Fitting a nanobody to a DUF6879 domain-containing protein

The site on this DUF6879 domain-containing protein from Actinomycetes poses a problem of mixed chemistry. Its largely helical surface sets acids and bases side by side, with aromatic and aliphatic residues among them, so a binder side chain that suits one neighbor may be at odds with the next. Every structure and every effect on binding described here is predicted by computation, not measured.

The target sequence is: MRDLLNHAHGTQLTSAEYRADFGDRFWNAGPDGFWKIERRQTFQEPRDESWRAFNTGDWPTALRLIEEQRPDLEAEGRRLAEENIDAFRVRVVELPLTPYLAWELHLLRLVAETADQVRVIGPETAQPFEPLPELVLLGADVTYEVLYDDEGIAAGAARYIDRELTAACRQSLRQMFATGEDIQTFFEREVAPLPPPVG

The starting nanobody, which is the first baseline, is: EVQLVESGGGLVQAGGSLRLFCAASGFTSSNPWLAWLRQAPGKRREWVALIENGGEADYADSVKDRFTISRDNAKNTVSLQMNSLKPEDTAIYFCARGQRFAFRLWGQGTQVTVSS

Predicted structure:
Amino acid sequence: MRDLLNHAHGTQLTSAEYRADFGDRFWNAGPDGFWKIERRQTFQEPRDESWRAFNTGDWPTALRLIEEQRPDLEAEGRRLAEENIDAFRVRVVELPLTPYLAWELHLLRLVAETADQVRVIGPETAQPFEPLPELVLLGADVTYEVLYDDEGIAAGAARYIDRELTAACRQSLRQMFATGEDIQTFFEREVAPLPPPVG
Amino acid sequence: EVQLVESGGGLVQAGGSLRLFCAASGFTSSNPWLAWLRQAPGKRREWVALIENGGEADYADSVKDRFTISRDNAKNTVSLQMNSLKPEDTAIYFCARGQRFAFRLWGQGTQVTVSS
Repeated sequence: MRDLLNHAHGTQLTSAEYRADFGDRFWNAGPDGFWKIERRQTFQEPRDESWRAFNTGDWPTALRLIEEQRPDLEAEGRRLAEENIDAFRVRVVELPLTPYLAWELHLLRLVAETADQVRVIGPETAQPFEPLPELVLLGADVTYEVLYDDEGIAAGAARYIDRELTAACRQSLRQMFATGEDIQTFFEREVAPLPPPVG
Repeated sequence: EVQLVESGGGLVQAGGSLRLFCAASGFTSSNPWLAWLRQAPGKRREWVALIENGGEADYADSVKDRFTISRDNAKNTVSLQMNSLKPEDTAIYFCARGQRFAFRLWGQGTQVTVSS
């Protein structure tokens, strides 16, 4: 999928600019909806209280803080339904799980219960599309490549306003999503039996 | 329900100051960031200022050094101190909350009018 980006003229956004631009555009996504793929097996989330609790070894607090997000996520799910916006997520997961993924999949399961449709794929399903950028698609014509620094901390995005690029990316994400496993099923098999992760 | 209520708008002369407030309710303890956006008549909504959960702030170039965002996490409030106001700052100002997945919640907004 990297080849689809062609590198010709993304607009570079800082992290604050990306979050504001995304938020301003999201509720106008229309029938093409929202699509996200995450390929990396770990990130750093210093702004997330649940991640910080996980990262310092306080697993009960990390889980409680995830569950406390449920009312917000339910409100977002209701608005998605009212606005007729579908939201899809593909998570590439390698086994054995990294500590980060063991934490993140608890949150993604909650997201799937409340707002987004979430499926898990293995590296074998991802292989025909490699190298995979970290992508967010909004509506008919907006593609973001989410950028990360060397520590794995979110560091802005490259924004492409390009209908043909966005459609091509969405088609690839649809193909991966179609073969993906429902996150609740994956979670019960691969995550729920695990001891608390060591951060 | 999550709710955002903006206040503190009004009419002010150019060069004046105004302080906006946003009260938020129903938030979880995992809120990553809070922001102010604005929309002038006939223009797209634009971001103005953002503050992280830990207090680090960022500003649009057009307001840098004139506006200051601050937050009170205990009360789930954010404020925007606006100094050296210009007629081009005239807009409806909206409080926003980011979520982990970058969705935004918008209030009704508060009108700021800066006269020449």

Residues are numbered sequentially along each chain, without an antibody numbering scheme.

The first variant combines W33D in CDR1 with A102E in CDR3. The binder's W33 lies against target R19, and its A102 against target F22. Computed binding goes up sharply, and the variant becomes the baseline. D33 forms a salt bridge with R19, while E102 keeps the F22 contact and pairs with target K36 and R89, despite the nearby acid D116. Matching acids to these bases plausibly helps, but the nanobody also settles into a different position, and this comparison cannot separate the mutations.

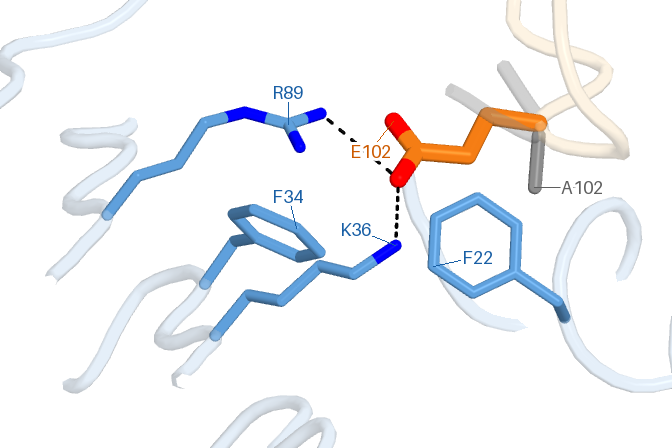
A102E with target F22, F34, K36 and R89; in the close-ups the old side chain is gray, the new one orange and the target's residues blue. In every panel, a dashed line is a polar contact in that particular model; the text counts only contacts that most of the models share.

Next is F103L in CDR3, where the phenylalanine now rests on target R19. The mutation is predicted to be beneficial and is kept. Leucine touches the same arginine, while elsewhere binder N31 gains contact with target E49 and binder S29 loses hydrogen bonds. The smaller side chain may let the loop sit more comfortably, though the contacts offer no clear explanation.

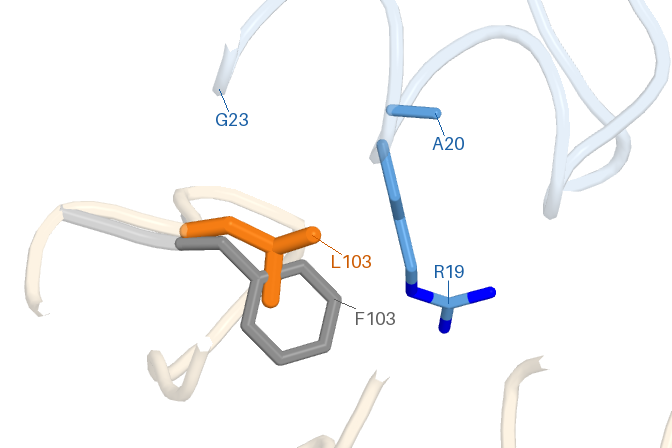
F103L with target R19, A20 and G23.

Q99R and F101E together add charges to CDR3. Q99 touches target Q69, and F101 touches target Y18, R19 and A154. The pair is predicted to be neutral, so the baseline stands. R99 pairs with target E76 but lies near the positive R89. E101 retains the ring's partners, adding salt bridges to R19 and R47 and a hydrogen bond to S15. These new pairings may only repay the cost of taking charged groups out of water.

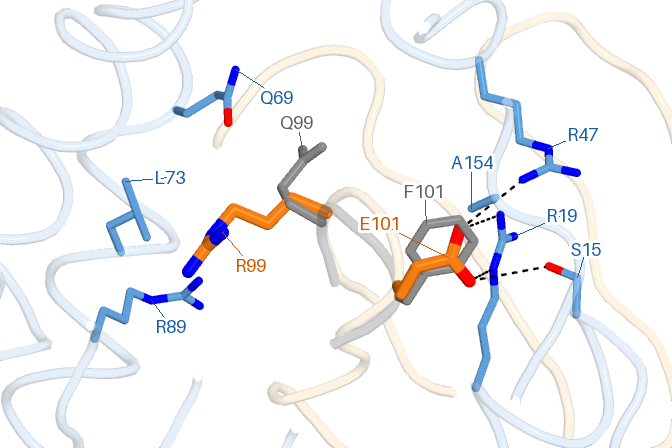
F101E and Q99R with target S15, R19, R47, Q69, L73, R89 and A154.

Another variant joins D58Y in CDR2 with F101G. D58 sits against target A16, and F101 still meets Y18, R19 and A154. Computed binding goes up, and both mutations are carried forward. Y58 stays on A16, whereas G101 only grazes target R19 and F22. A ring may suit the alanine's methyl group better than an acid does, and glycine may free the loop, but either mutation could be responsible.

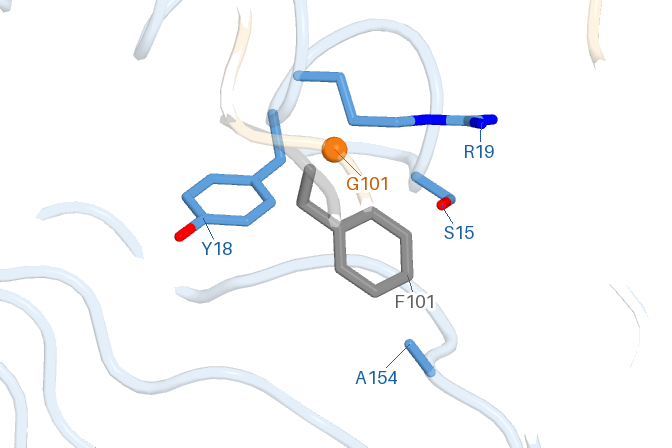
F101G with target S15, Y18, R19 and A154.

P32V and L34Y in CDR1 then arrive with E52D and N53P in CDR2. P32 brushes target D72, and L34 has no lasting contact. Binder E52 bridges target R19 and R47, while N53 hydrogen-bonds to target E49 and R52. The set is predicted to boost binding and becomes the baseline. V32 and Y34 engage the target as little as their predecessors, D52 pairs with R47 alone, and P53 rests on E49 without the hydrogen bonds. Since these positions lose polar contacts, the gain may come from loop shape, with no single mutation identifiable as its source.

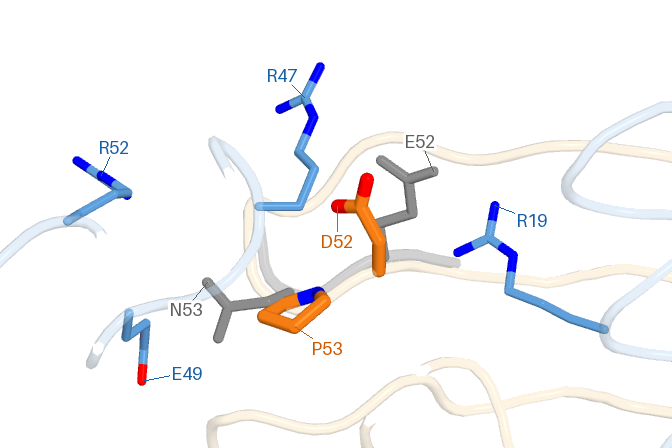
E52D and N53P with target R19, R47, E49 and R52.

R104N alters a CDR3 arginine that lies along target F26 and E76, forms salt bridges with E76 and D116 near R89, and hydrogen-bonds to W27 through its backbone. Computed binding goes down steeply, and the mutation is discarded. Asparagine preserves the backbone bond, touches W27 and hydrogen-bonds to E76, but loses both salt bridges and the F26 contact. Arginine's reach and charge probably both matter here.

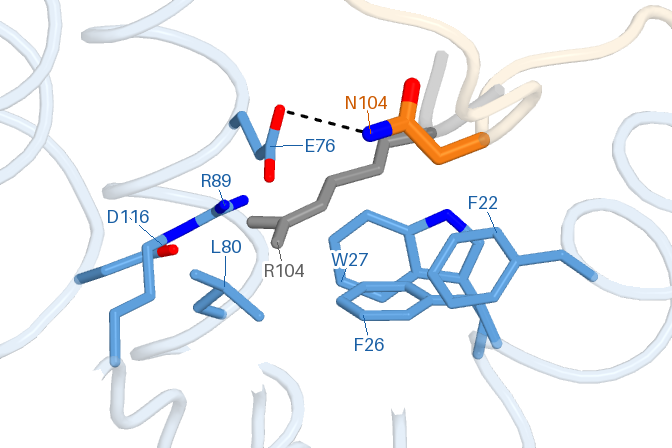
R104N with target F22, F26, W27, E76, L80, R89 and D116.

The next variant carries D52E and G54W in CDR2, plus R97G and L105D in CDR3. D52 pairs with target R47, and G54 has no regular partner. R97 pairs with target D72, and L105 covers target D72, A75 and E76. The combination is predicted to be strongly deleterious and is dropped. E52 regains R19, and W54 reaches target R47, E49 and R52. However, G97 gives up its salt bridge, and D105 puts a negative charge beside E76. The CDR3 changes are the likelier culprits, though none is isolated here.

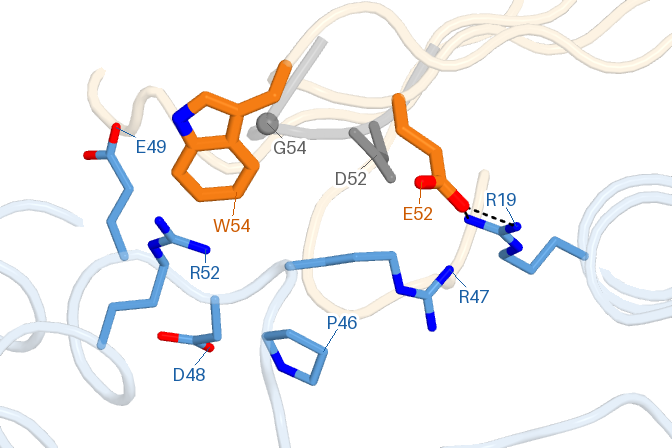
D52E and G54W with target R19, P46, R47, D48, E49 and R52.

G26S in CDR1 is tested with L103V. G26 makes glancing contact with target P71, and L103 touches R19. The pair is predicted to diminish binding greatly, so neither is kept. S26 has no persistent contact, and V103 meets target G23 instead of R19. Valine, shorter and branched closer to the backbone, may fit poorly, or CDR1 may need glycine's flexibility.

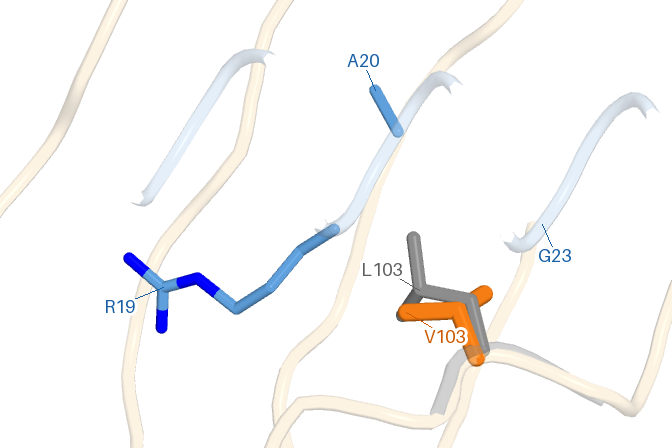
L103V with target R19, A20 and G23.

F27Y adds a hydroxyl to a CDR1 ring that leans on target D72. Computed binding is essentially unchanged, and F27 stays. Tyrosine makes the same contact and gains no hydrogen bond to the target, so its hydroxyl appears to add little.

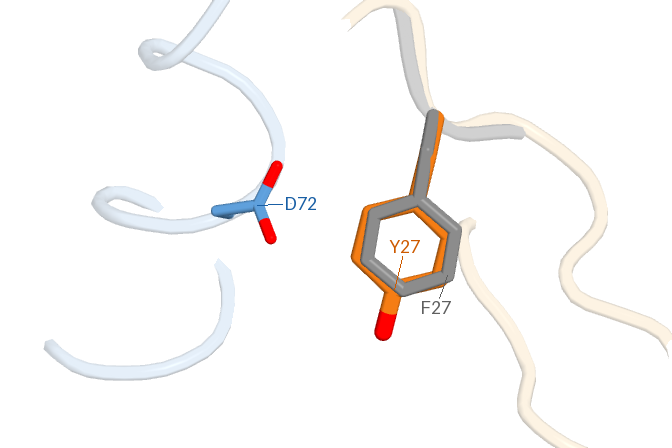
F27Y with target D72.

D33W restores the starting residue in place of the aspartate paired with target R19. The reversion is predicted to be neutral, and D33 remains. Tryptophan lies against both R19 and R47, so an aromatic face seems to serve these arginines as well as a salt bridge does. This hints that A102E drove the first variant's gain, although the surrounding sequence has since changed.

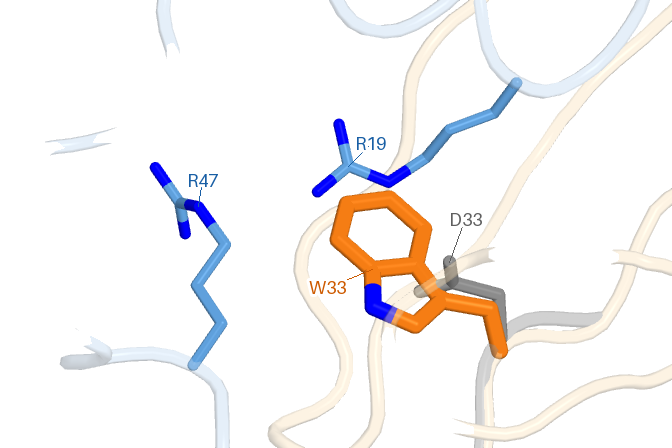
D33W with target R19 and R47.

L105D is now tried alone, replacing the leucine that spans target D72, A75 and E76. It is predicted to diminish binding severely and is set aside. Aspartate finds a salt bridge with target R79 but loses all of leucine's contacts. The likely reason is that this stretch of helix favors a nonpolar cover over another acid. This mutation could by itself account for the earlier loss in the variant that contained it.

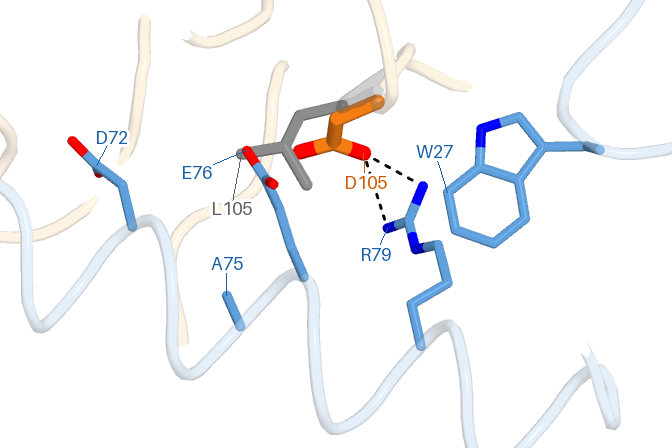
L105D with target W27, D72, A75, E76 and R79.

S30N in CDR1 accompanies Q99H. S30 skims target E49, and Q99 touches Q69. Computed binding holds level, and the baseline is retained. N30 has no stable partner, while H99 keeps Q69, reaches target L107 and hydrogen-bonds to D48. Binder D52 loses its salt bridge to R47, so gains and losses may cancel.

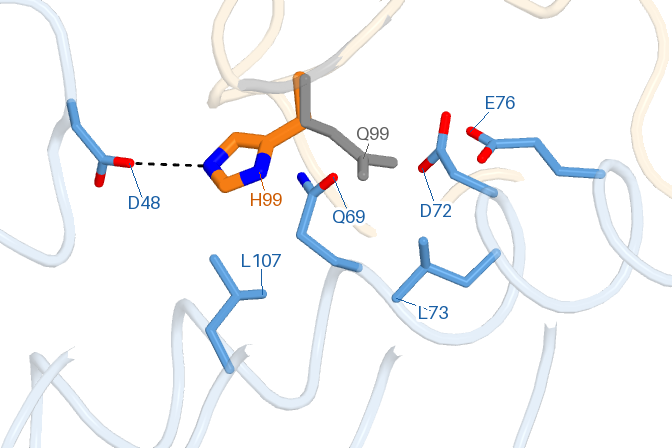
Q99H with target D48, Q69, D72, L73, E76 and L107.

Y58F and Q99P change the residues facing target A16 and Q69, respectively. Together they are predicted to be neutral and are not adopted. F58 still meets A16, and P99 touches Q69 and D72, while the D52 salt bridge again disappears. The tyrosine hydroxyl seems dispensable, and position 99 appears to accept very different side chains.

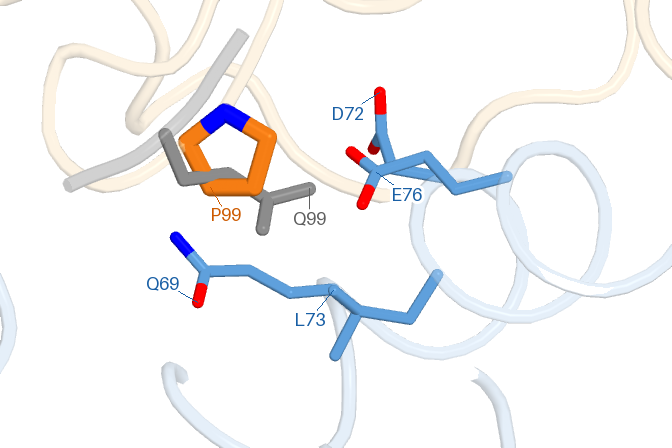
Q99P with target Q69, D72, L73 and E76.

L50I reshapes a CDR2 side chain that touches target R19. Computed binding scarcely moves, so leucine stays. Isoleucine adds contact with A16, while the links from binder D52 to R47 and binder L103 to R19 weaken or vanish. Either aliphatic shape apparently fits.

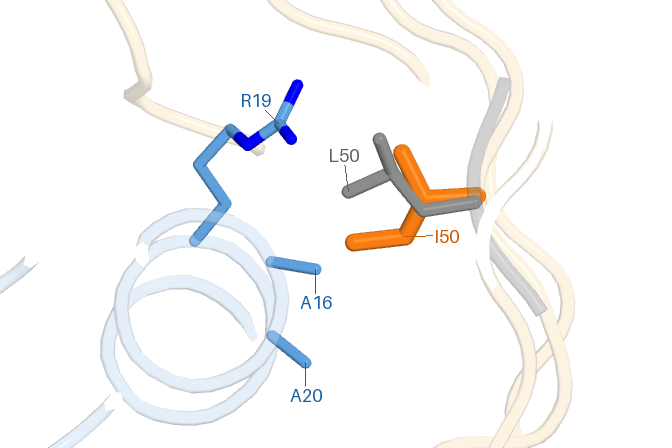
L50I with target A16, R19 and A20.

L50I is also paired with G54I, starting from a leucine on target R19 and a glycine with no settled contact. This variant is predicted to be neutral and leaves the baseline in place. I50 touches target A16, R19 and A20, and I54 reaches R47. Extra nonpolar contact seems to be worth little beside these flexible, charged side chains.

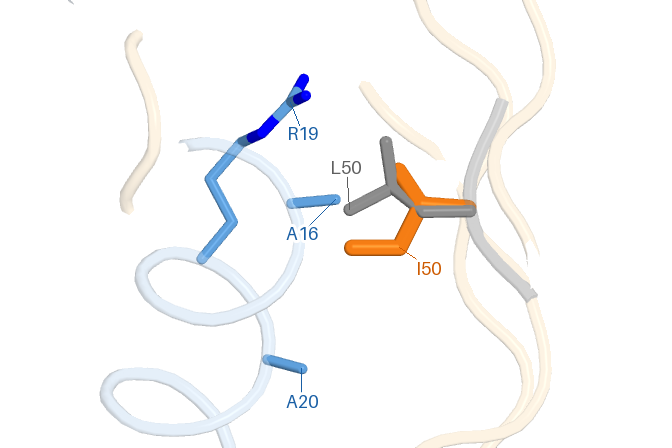
L50I with target A16, R19 and A20.

The best design overall carries P32V, W33D, L34Y, E52D, N53P, D58Y, F101G, A102E and F103L. Its computed binding is far above that of the start, and its interface is modelled with confidence.

Its sequence is: EVQLVESGGGLVQAGGSLRLFCAASGFTSSNVDYAWLRQAPGKRREWVALIDPGGEAYYADSVKDRFTISRDNAKNTVSLQMNSLKPEDTAIYFCARGQRGELRLWGQGTQVTVSS

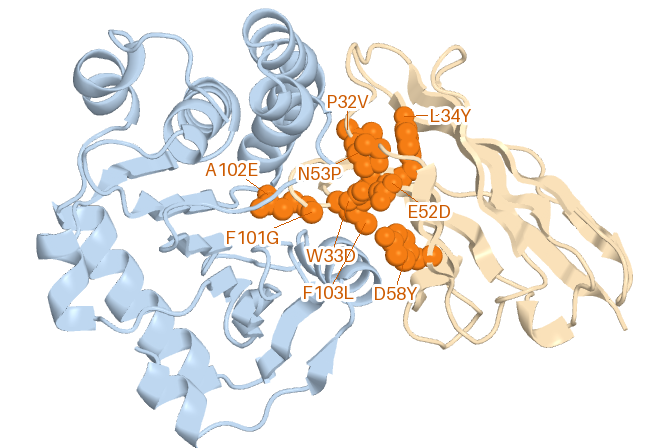
The whole final complex, with the target pale blue, the binder pale orange and the side chains that differ from the start as orange spheres.

The predictions favor a binder anchored by CDR3. The clearest preferences are a long, positive arginine at 104, reaching target E76 and D116 alongside F26, and a nonpolar leucine at 105 over D72, A75 and E76. Less directly, they support glutamate at 102 facing target K36 and R89, and keeping R97 opposite D72. Leucine is preferred to phenylalanine at 103, and position 101 needs no large side chain.

Around this core, the predictions accept an acid or an aromatic at binder position 33, either aliphatic isomer at 50, phenylalanine or tyrosine at 27 and 58, and varied residues at 99. They argue against a short, neutral residue at 104, an acid at 105, and the combination of G26S with L103V. An added salt bridge does not reliably raise computed binding on this surface, especially when it comes at the expense of well-placed nonpolar contact.